The target is the recombination protein RecR from Pseudomonadota.

Target sequence: MKNNIPAELTKSINALAKLPGVGRVSAKRAVLHMLQDKSLIANLVENLTALEQNITTCQVCGNIATSEICDICQDEQRDSKLLCVVEGVSQLWAMESAESFGGKYFVLNGLLNALEGKGPDEIGITKLINLVQQNKVEEVILAISASVDGQTTTHVIAESLQTCDNVQVTSLAKGIPVGAGLDYMDSGTLFLALKNRNSL

Starting nanobody, numbered sequentially like the target: QVQLQESGGGLVQPGGSLRLSCAASGSTFSRFHFGWYRQDPGKGRELVALILSNGSTEYAGSVKGRFTISRDNAKNTVYLEMSSLKPEDTAVYYCNAEDGYRLRPEGEFWGQGTQVTVSS

Predicted structure:
């Protein structure tokens, strides 16, 4: 084949290949498959457009929302004094699917990482501290991975919360997989990890 | 507030079966998590079985395959079906309820306990 691959193909392949877990070979397969059934393209474009236009981030906690404030933050039956900090929305969804936690959440924008330019403000620690003070939160539960970045993030959050009066900081029981591992934990194990959480 | 009343304890021979019941009073039964705990004299309470509001269950390793926890939301009752009983299962069994919306001490309730004795 002479080097005349249409630019539309190359741009689409390159765009898909930027996604986590999608290599250039897989992206090429996907694009070529869609050309065999263009209704897949039309449907995908429509759904991705709706996603971009209608999904937002909760101004209070950083959860995915369809309005300025998510359904969890608006739920008056939940314990507003108990705040669980998670590293991403996937972990929030895992906790909610287990139906074992009745407090509220704060969603970090990932973990501290100097190489990626993710400092305290970028991942939302300042906003977390303000939320704890404003809502007079009595306990912050850290559900953050035990990786190097996760331990660093946990330490910085715990240190920053020392400026807040009457706030207990806890973490899930040791040996519990957090971060991506929460997605695979059954409801009973998650409930017991919350119940048996450790003071920091 | 929730009040819990256990029943169904008693004396049984090794290998025998018992069914414990825990009747709960309260209009919010369906959102509560329930558990059976047991306690030997001088020791803390040990989790035996757990059933969440969504029906998910968890068991202590020592009772897996022999005990079954269940809940009947229409009757506001939690059950522990105990089979293949061993002398080691002798204890006071307590029903526990925890409000799924209040994972704190004031949202936790205990029954008075029922004695299970496994002896020849």

Every structure and binding outcome here comes from prediction rather than measurement.

## Mutant 1

What happens when the nanobody takes L52Y in CDR2 and Y101N in CDR3? It is expected to be a weaker binder, so the starting design remains the incumbent, the best so far. There, L52 rests on the target's S187 and F191, and Y101 on its Q77. The mutant cannot be placed reliably, and either swap could be responsible.

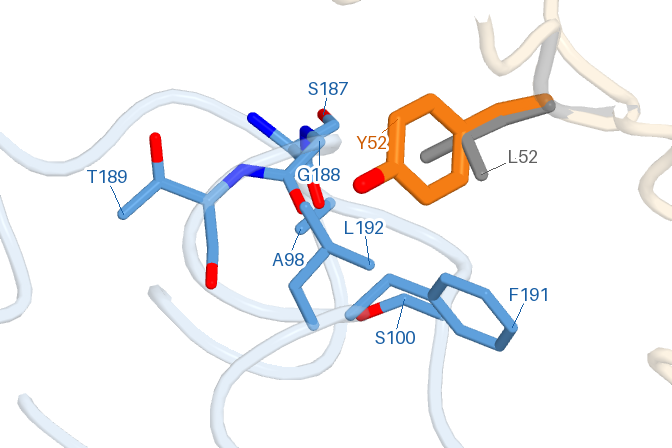
L52Y overlaid on the earlier pose near S187 and F191, with the old side chain gray, the new one orange and target residues blue. Only one of the repeated predictions is pictured each time, with dashes for its possible hydrogen bonds; the text follows the consensus of the predictions, so the two can differ.

## Mutant 2

What does G100K do in CDR3? It is predicted to be highly advantageous, and this mutant becomes the incumbent. Lysine keeps glycine's backbone hydrogen bond to the target's G102. Elsewhere, the binder's H33 gains packing and a hydrogen bond with target S100, and Y101 gains a backbone bond to target D79, while framework Y37 loses its bond to target K195. Replacing a flexible glycine may steady the loop and help its neighbors settle.

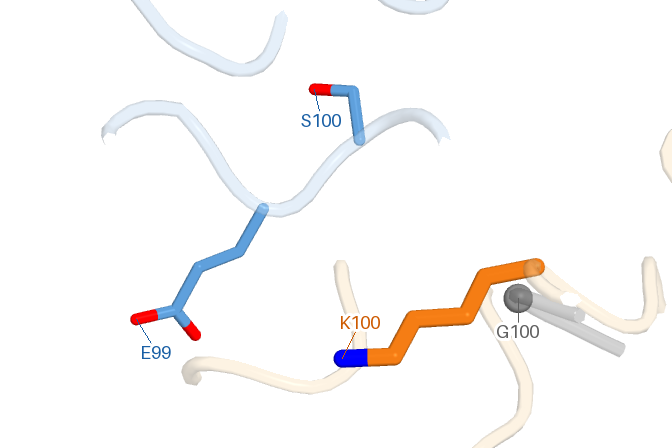
G100K beside the target's E99 and S100.

## Mutant 3

How do R31H in CDR1 and L50R and L52Y in CDR2 fare together? A much weaker binder is expected. In the incumbent, R31 hydrogen-bonds to the target's Q77, L50 covers its F191 and L192, and L52 also meets F191. No dependable pose emerges. Charge and extra bulk plausibly suit this greasy helical patch poorly, though the swaps cannot be separated.

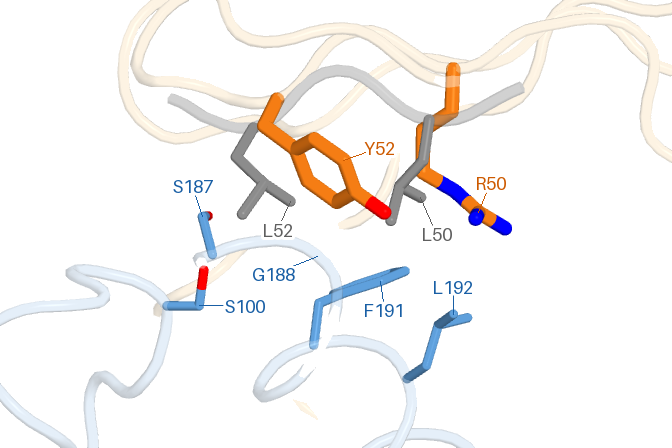
L52Y and L50R near the target's S187, F191 and L192.

## Mutant 4

What about Y101D alone, in CDR3? The swap is predicted to be severely damaging. The incumbent's tyrosine lies against the target's Q77, R78 and G102, with its backbone bonded to D79, whereas the aspartate mutant has no trustworthy placement. These target loops probably need the broad surface of the ring, which a short acid cannot supply.

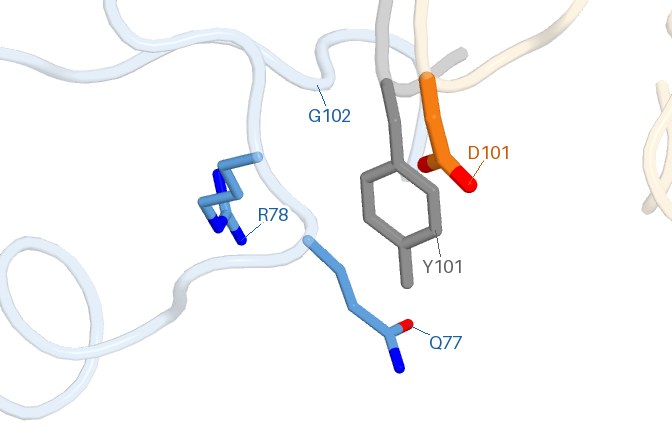
Y101D with the target's Q77, R78 and G102.

## Mutant 5

Where does pairing R31L in CDR1 with L52Y in CDR2 lead? It leads to what is expected to be a far weaker binder, with no convincing pose. Leucine cannot make arginine's hydrogen bond to the target's Q77, and tyrosine may crowd S187 and F191 where L52 fitted. L52Y has now appeared in three losing mutants, but never alone.

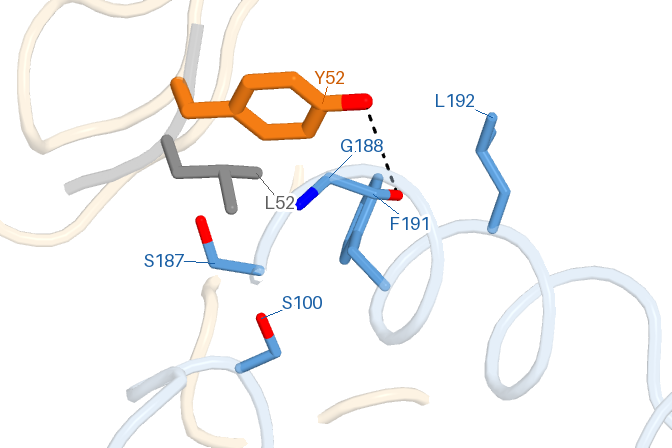
L52Y against the target's S187, G188 and F191.

## Mutant 6

What comes of S56L in CDR2 with Y101Q in CDR3? The pair is predicted to be very damaging, and the binding geometry becomes uncertain. S56 only grazes the target's S187, while Y101 spreads over its Q77, R78 and G102. Given Y101D, the missing ring is the likelier cause.

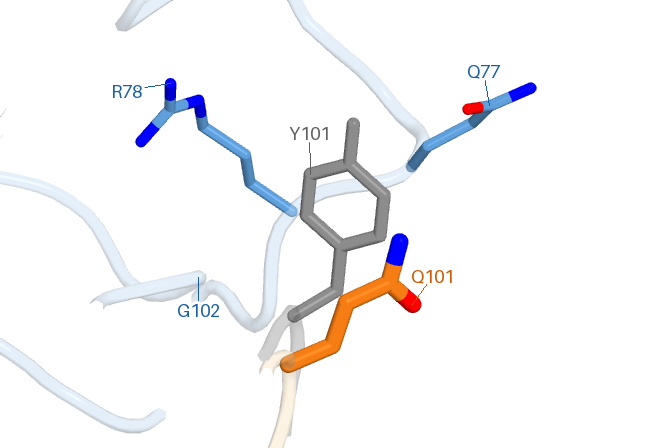
Y101Q near the target's Q77, R78 and G102.

## Mutant 7

How does the design respond to E108L in CDR3? It is expected to be a much weaker binder. E108 forms a salt bridge with the target's K195, which leucine merely brushes. The binder's R102 also loses its packing on target D79, and L103 on target L194. The charge pair therefore seems to anchor more of the loop than its own position.

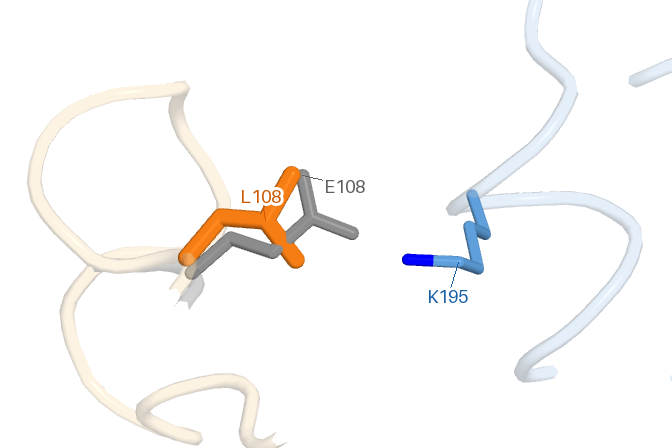
E108L beside the target's K195.

## Mutant 8

And H33N in CDR1, with Y101S and L103V in CDR3? Together they are predicted to be heavily damaging, leaving no credible pose. H33 hydrogen-bonds to the backbone of target S100 and touches F191, while L103 nestles among the target's F101, F191 and L194. Along with the loss of the tyrosine, these swaps shrink three contact residues, probably leaving too little to pack.

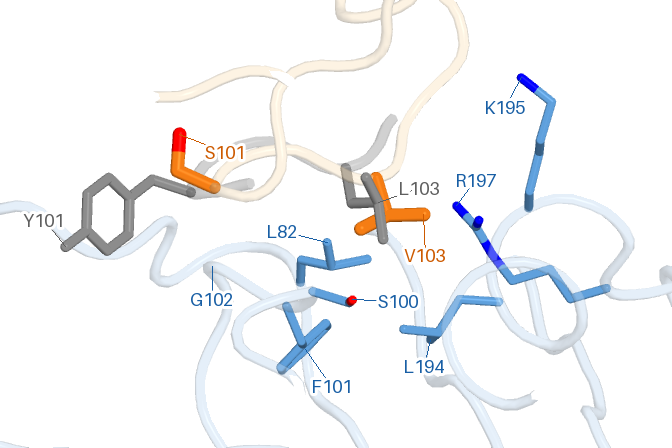
L103V and Y101S near the target's F101, G102 and L194.

## Mutant 9

What follows from L50V and L52K in CDR2, plus Y101H in CDR3? The result is expected to be a far weaker binder, and its position on the target is unresolved. Valine shortens the reach toward the target's F191 and L192, lysine brings charge beside F191, and histidine offers Q77 and R78 a smaller, more polar ring. Any of these might contribute.

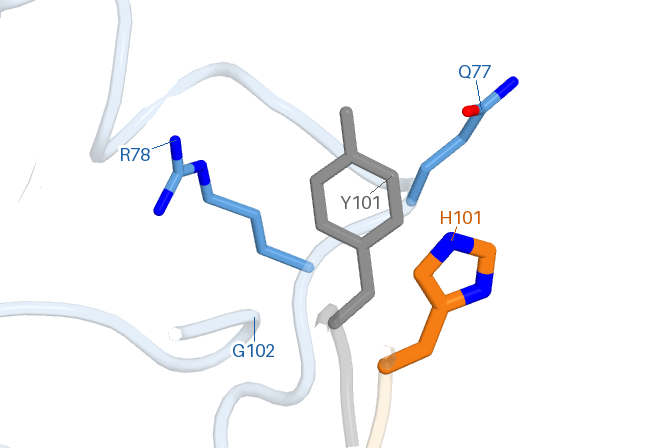
Y101H with the target's Q77, R78 and G102.

## Mutant 10

What is the effect of L52I in CDR2 and L103M in CDR3? A stronger binder is expected, and both swaps pass into the new incumbent. I52 keeps the target's S187 and F191 and adds G188, while the binder's N54 gains a hydrogen bond to S187. M103 preserves leucine's packing on target F101, F191 and L194 and its backbone bond to R197. Both stay hydrophobic and similar in size, which may refine the fit, but neither can be credited alone.

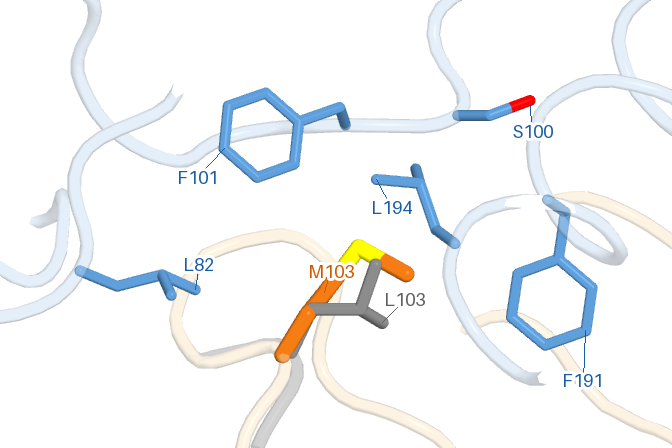
L103M among the target's F101, F191 and L194.

## Mutant 11

How do R31S in CDR1 and S53G in CDR2 compare with that design? They are predicted to be tolerated, with about the same outcome, and are not kept. By now R31 only skims the target's Q77, and S53 its E99. Neither replacement makes a lasting contact, and Y101 loses its backbone bond to target D79. All three contacts appear dispensable here.

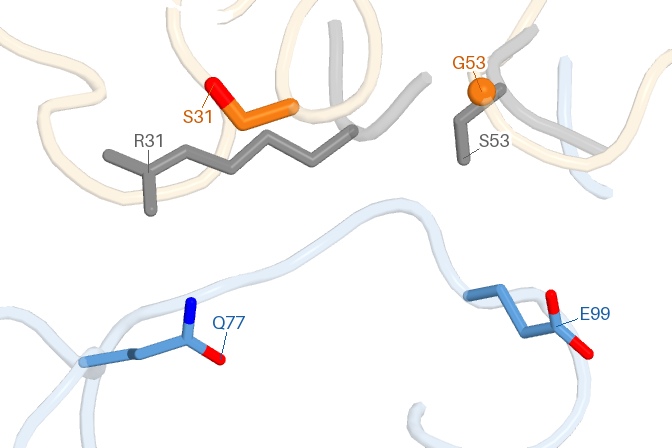
R31S and S53G near the target's Q77 and E99.

## Mutant 12

What does K100Y bring to CDR3? It is predicted to be damaging. Tyrosine keeps lysine's contacts with the target's G102, extends over its E99, S100 and F101, and hydrogen-bonds to the F101 backbone. The binder's N54 also gains a bond to target A98, although Y101 stops packing on G102. That loss may matter, but the contacts do not clearly explain the result: touching more of the target is no guarantee of a better design.

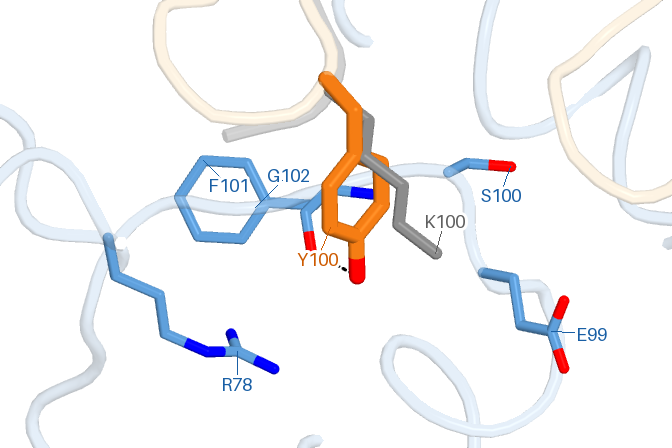
K100Y along the target's E99, S100, F101 and G102.

## Mutant 13

What if S56Y in CDR2 joins K100Q and Y101E in CDR3? This mutant is expected to be a much weaker binder, with no well-defined pose. S56 hardly meets the target's S187, but K100 and Y101 both lie on its G102. As with Y101D, an acid replaces the ring, which may be enough to explain the decline.

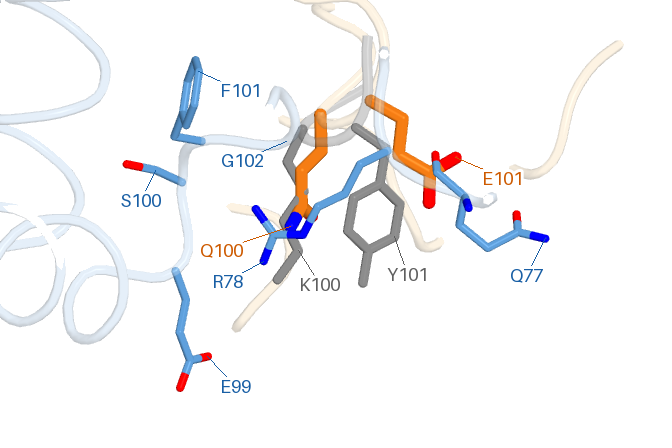
K100Q and Y101E near the target's Q77, R78, S100 and G102.

## Mutant 14

How does I52S in CDR2 work alongside R102G and R104N in CDR3? The combination is predicted to be severely damaging, and the complex cannot be modelled with confidence. In the incumbent, R104 forms salt bridges with the target's D79 and E138 and leans on L82, while R102 rests on D79. Removing both positive charges from this acidic patch is a plausible cost, as is losing I52's cover over target F191.

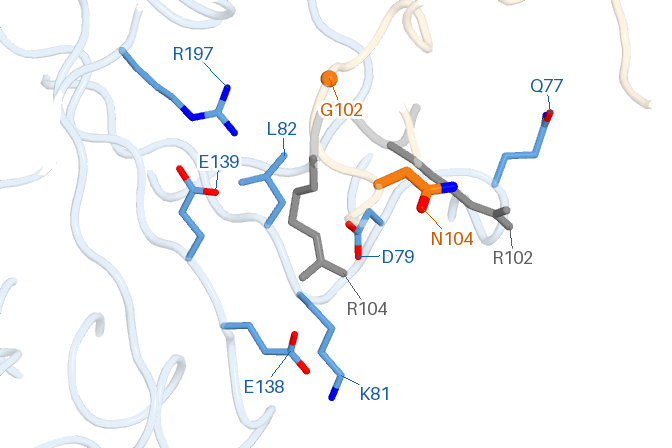
R104N and R102G overlaid on the earlier pose near the target's D79, L82 and E138.

## Mutant 15

What results from L50F in CDR2 with Y101E in CDR3? A far weaker binder is expected, again without a reliable placement. Phenylalanine might crowd the target's F191 and L192, where L50 sits. However, Y101E also removes the ring from target Q77 and R78, so this says little about phenylalanine itself.

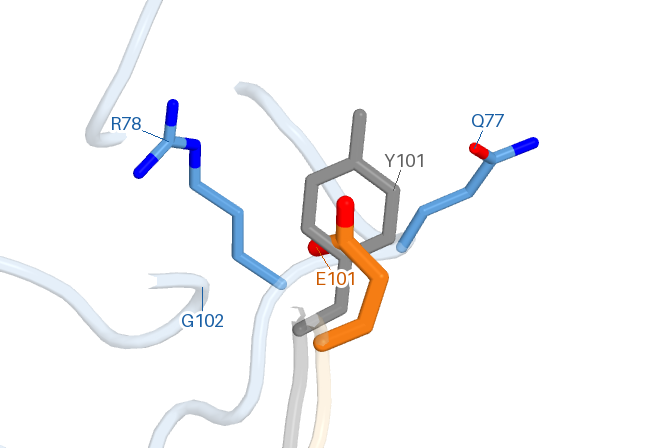
Y101E beside the target's Q77, R78 and G102.

## Mutant 16

What do E58K in CDR2 and E98V and R102K in CDR3 do together? They are predicted to be advantageous, and all three enter the incumbent. E58 sat near the target's like-charged D186. K58 removes that mismatch, keeps the packing on G188, extends it to T189 and L192, and hydrogen-bonds to T189.

V98 still touches target F191 but gives up the salt bridge to K195, and K102 only grazes target D79. Elsewhere, K100 gains packing on target S100, while the bonds from N54 to target S187 and from Y101 to target D79 disappear. The charge reversal is the most plausible source of the gain, though it was never tried alone.

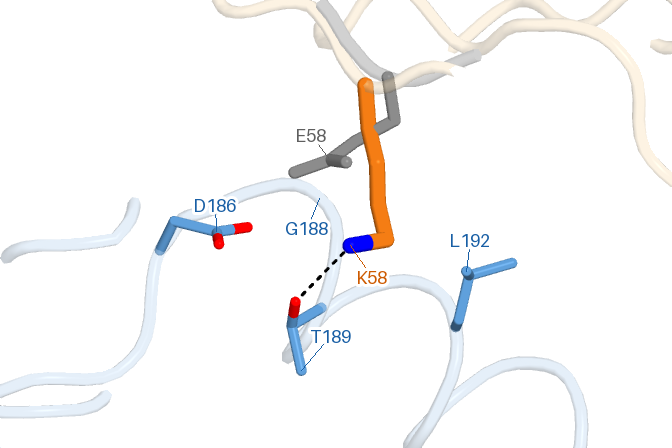
E58K with the target's D186, G188, T189 and L192.

## Mutant 17

What happens with I52N and K58D in CDR2 and N96T at the base of CDR3? The mutant is expected to be a much weaker binder. N52 trades packing on the target's S187, G188 and F191 for a hydrogen bond to its S100. D58 scarcely reaches G188 and T189, and returns an acid to the vicinity of target D186. Position 96 stays marginal to target K195, while Y37 gains packing on that lysine and N54 leaves target E99. The loosened CDR2 packing probably dominates.

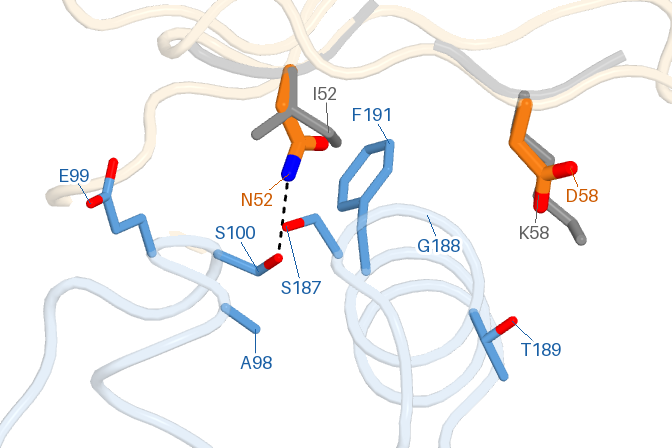
I52N and K58D near the target's S100, S187, G188, T189 and F191.

## What this target wants

The best design is mutant 16, which carries L52I, E58K, E98V, G100K, R102K and L103M. It has a confidently modelled interface and is expected to be a far stronger binder than the start.

Final sequence: QVQLQESGGGLVQPGGSLRLSCAASGSTFSRFHFGWYRQDPGKGRELVALIISNGSTKYAGSVKGRFTISRDNAKNTVYLEMSSLKPEDTAVYYCNAVDKYKMRPEGEFWGQGTQVTVSS

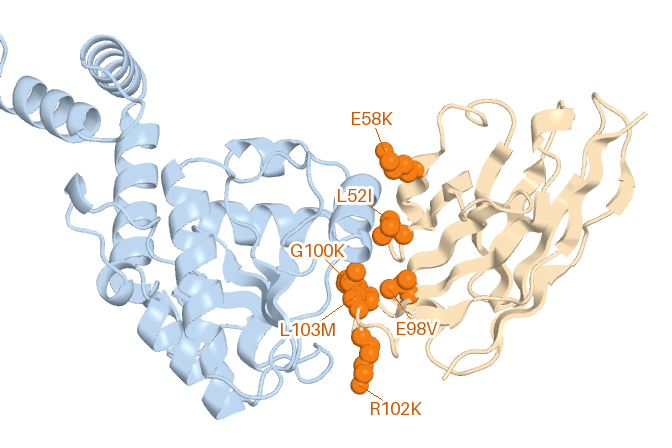
The final complex, with the target pale blue, the binder pale orange and side chains that differ from the start as orange spheres.

The predictions favor medium-sized hydrophobic side chains over the target's F191, L192 and L194, supplied by the binder's L47, L50, I52, V98 and M103. H33 links F191 to the target's S100 loop. Against that loop, lysine at binder position 100 is preferred to glycine or tyrosine. Y101 should stay on the target's Q77, R78 and G102, since every mutant replacing it fared worse, although only Y101D was tried alone.

The favored charges complement the target: E108 pairs with K195, R104 with D79 and E138, and K58 replaces an acid near D186. Binder positions 31 and 53 look forgiving. The predictions argue against losing the ring at 101 or the acid at 108. Less certainly, because these swaps came in groups, they also discourage bulky or polar residues at 50 and 52, an acid at 58, and stripping the positive charges from 102 and 104.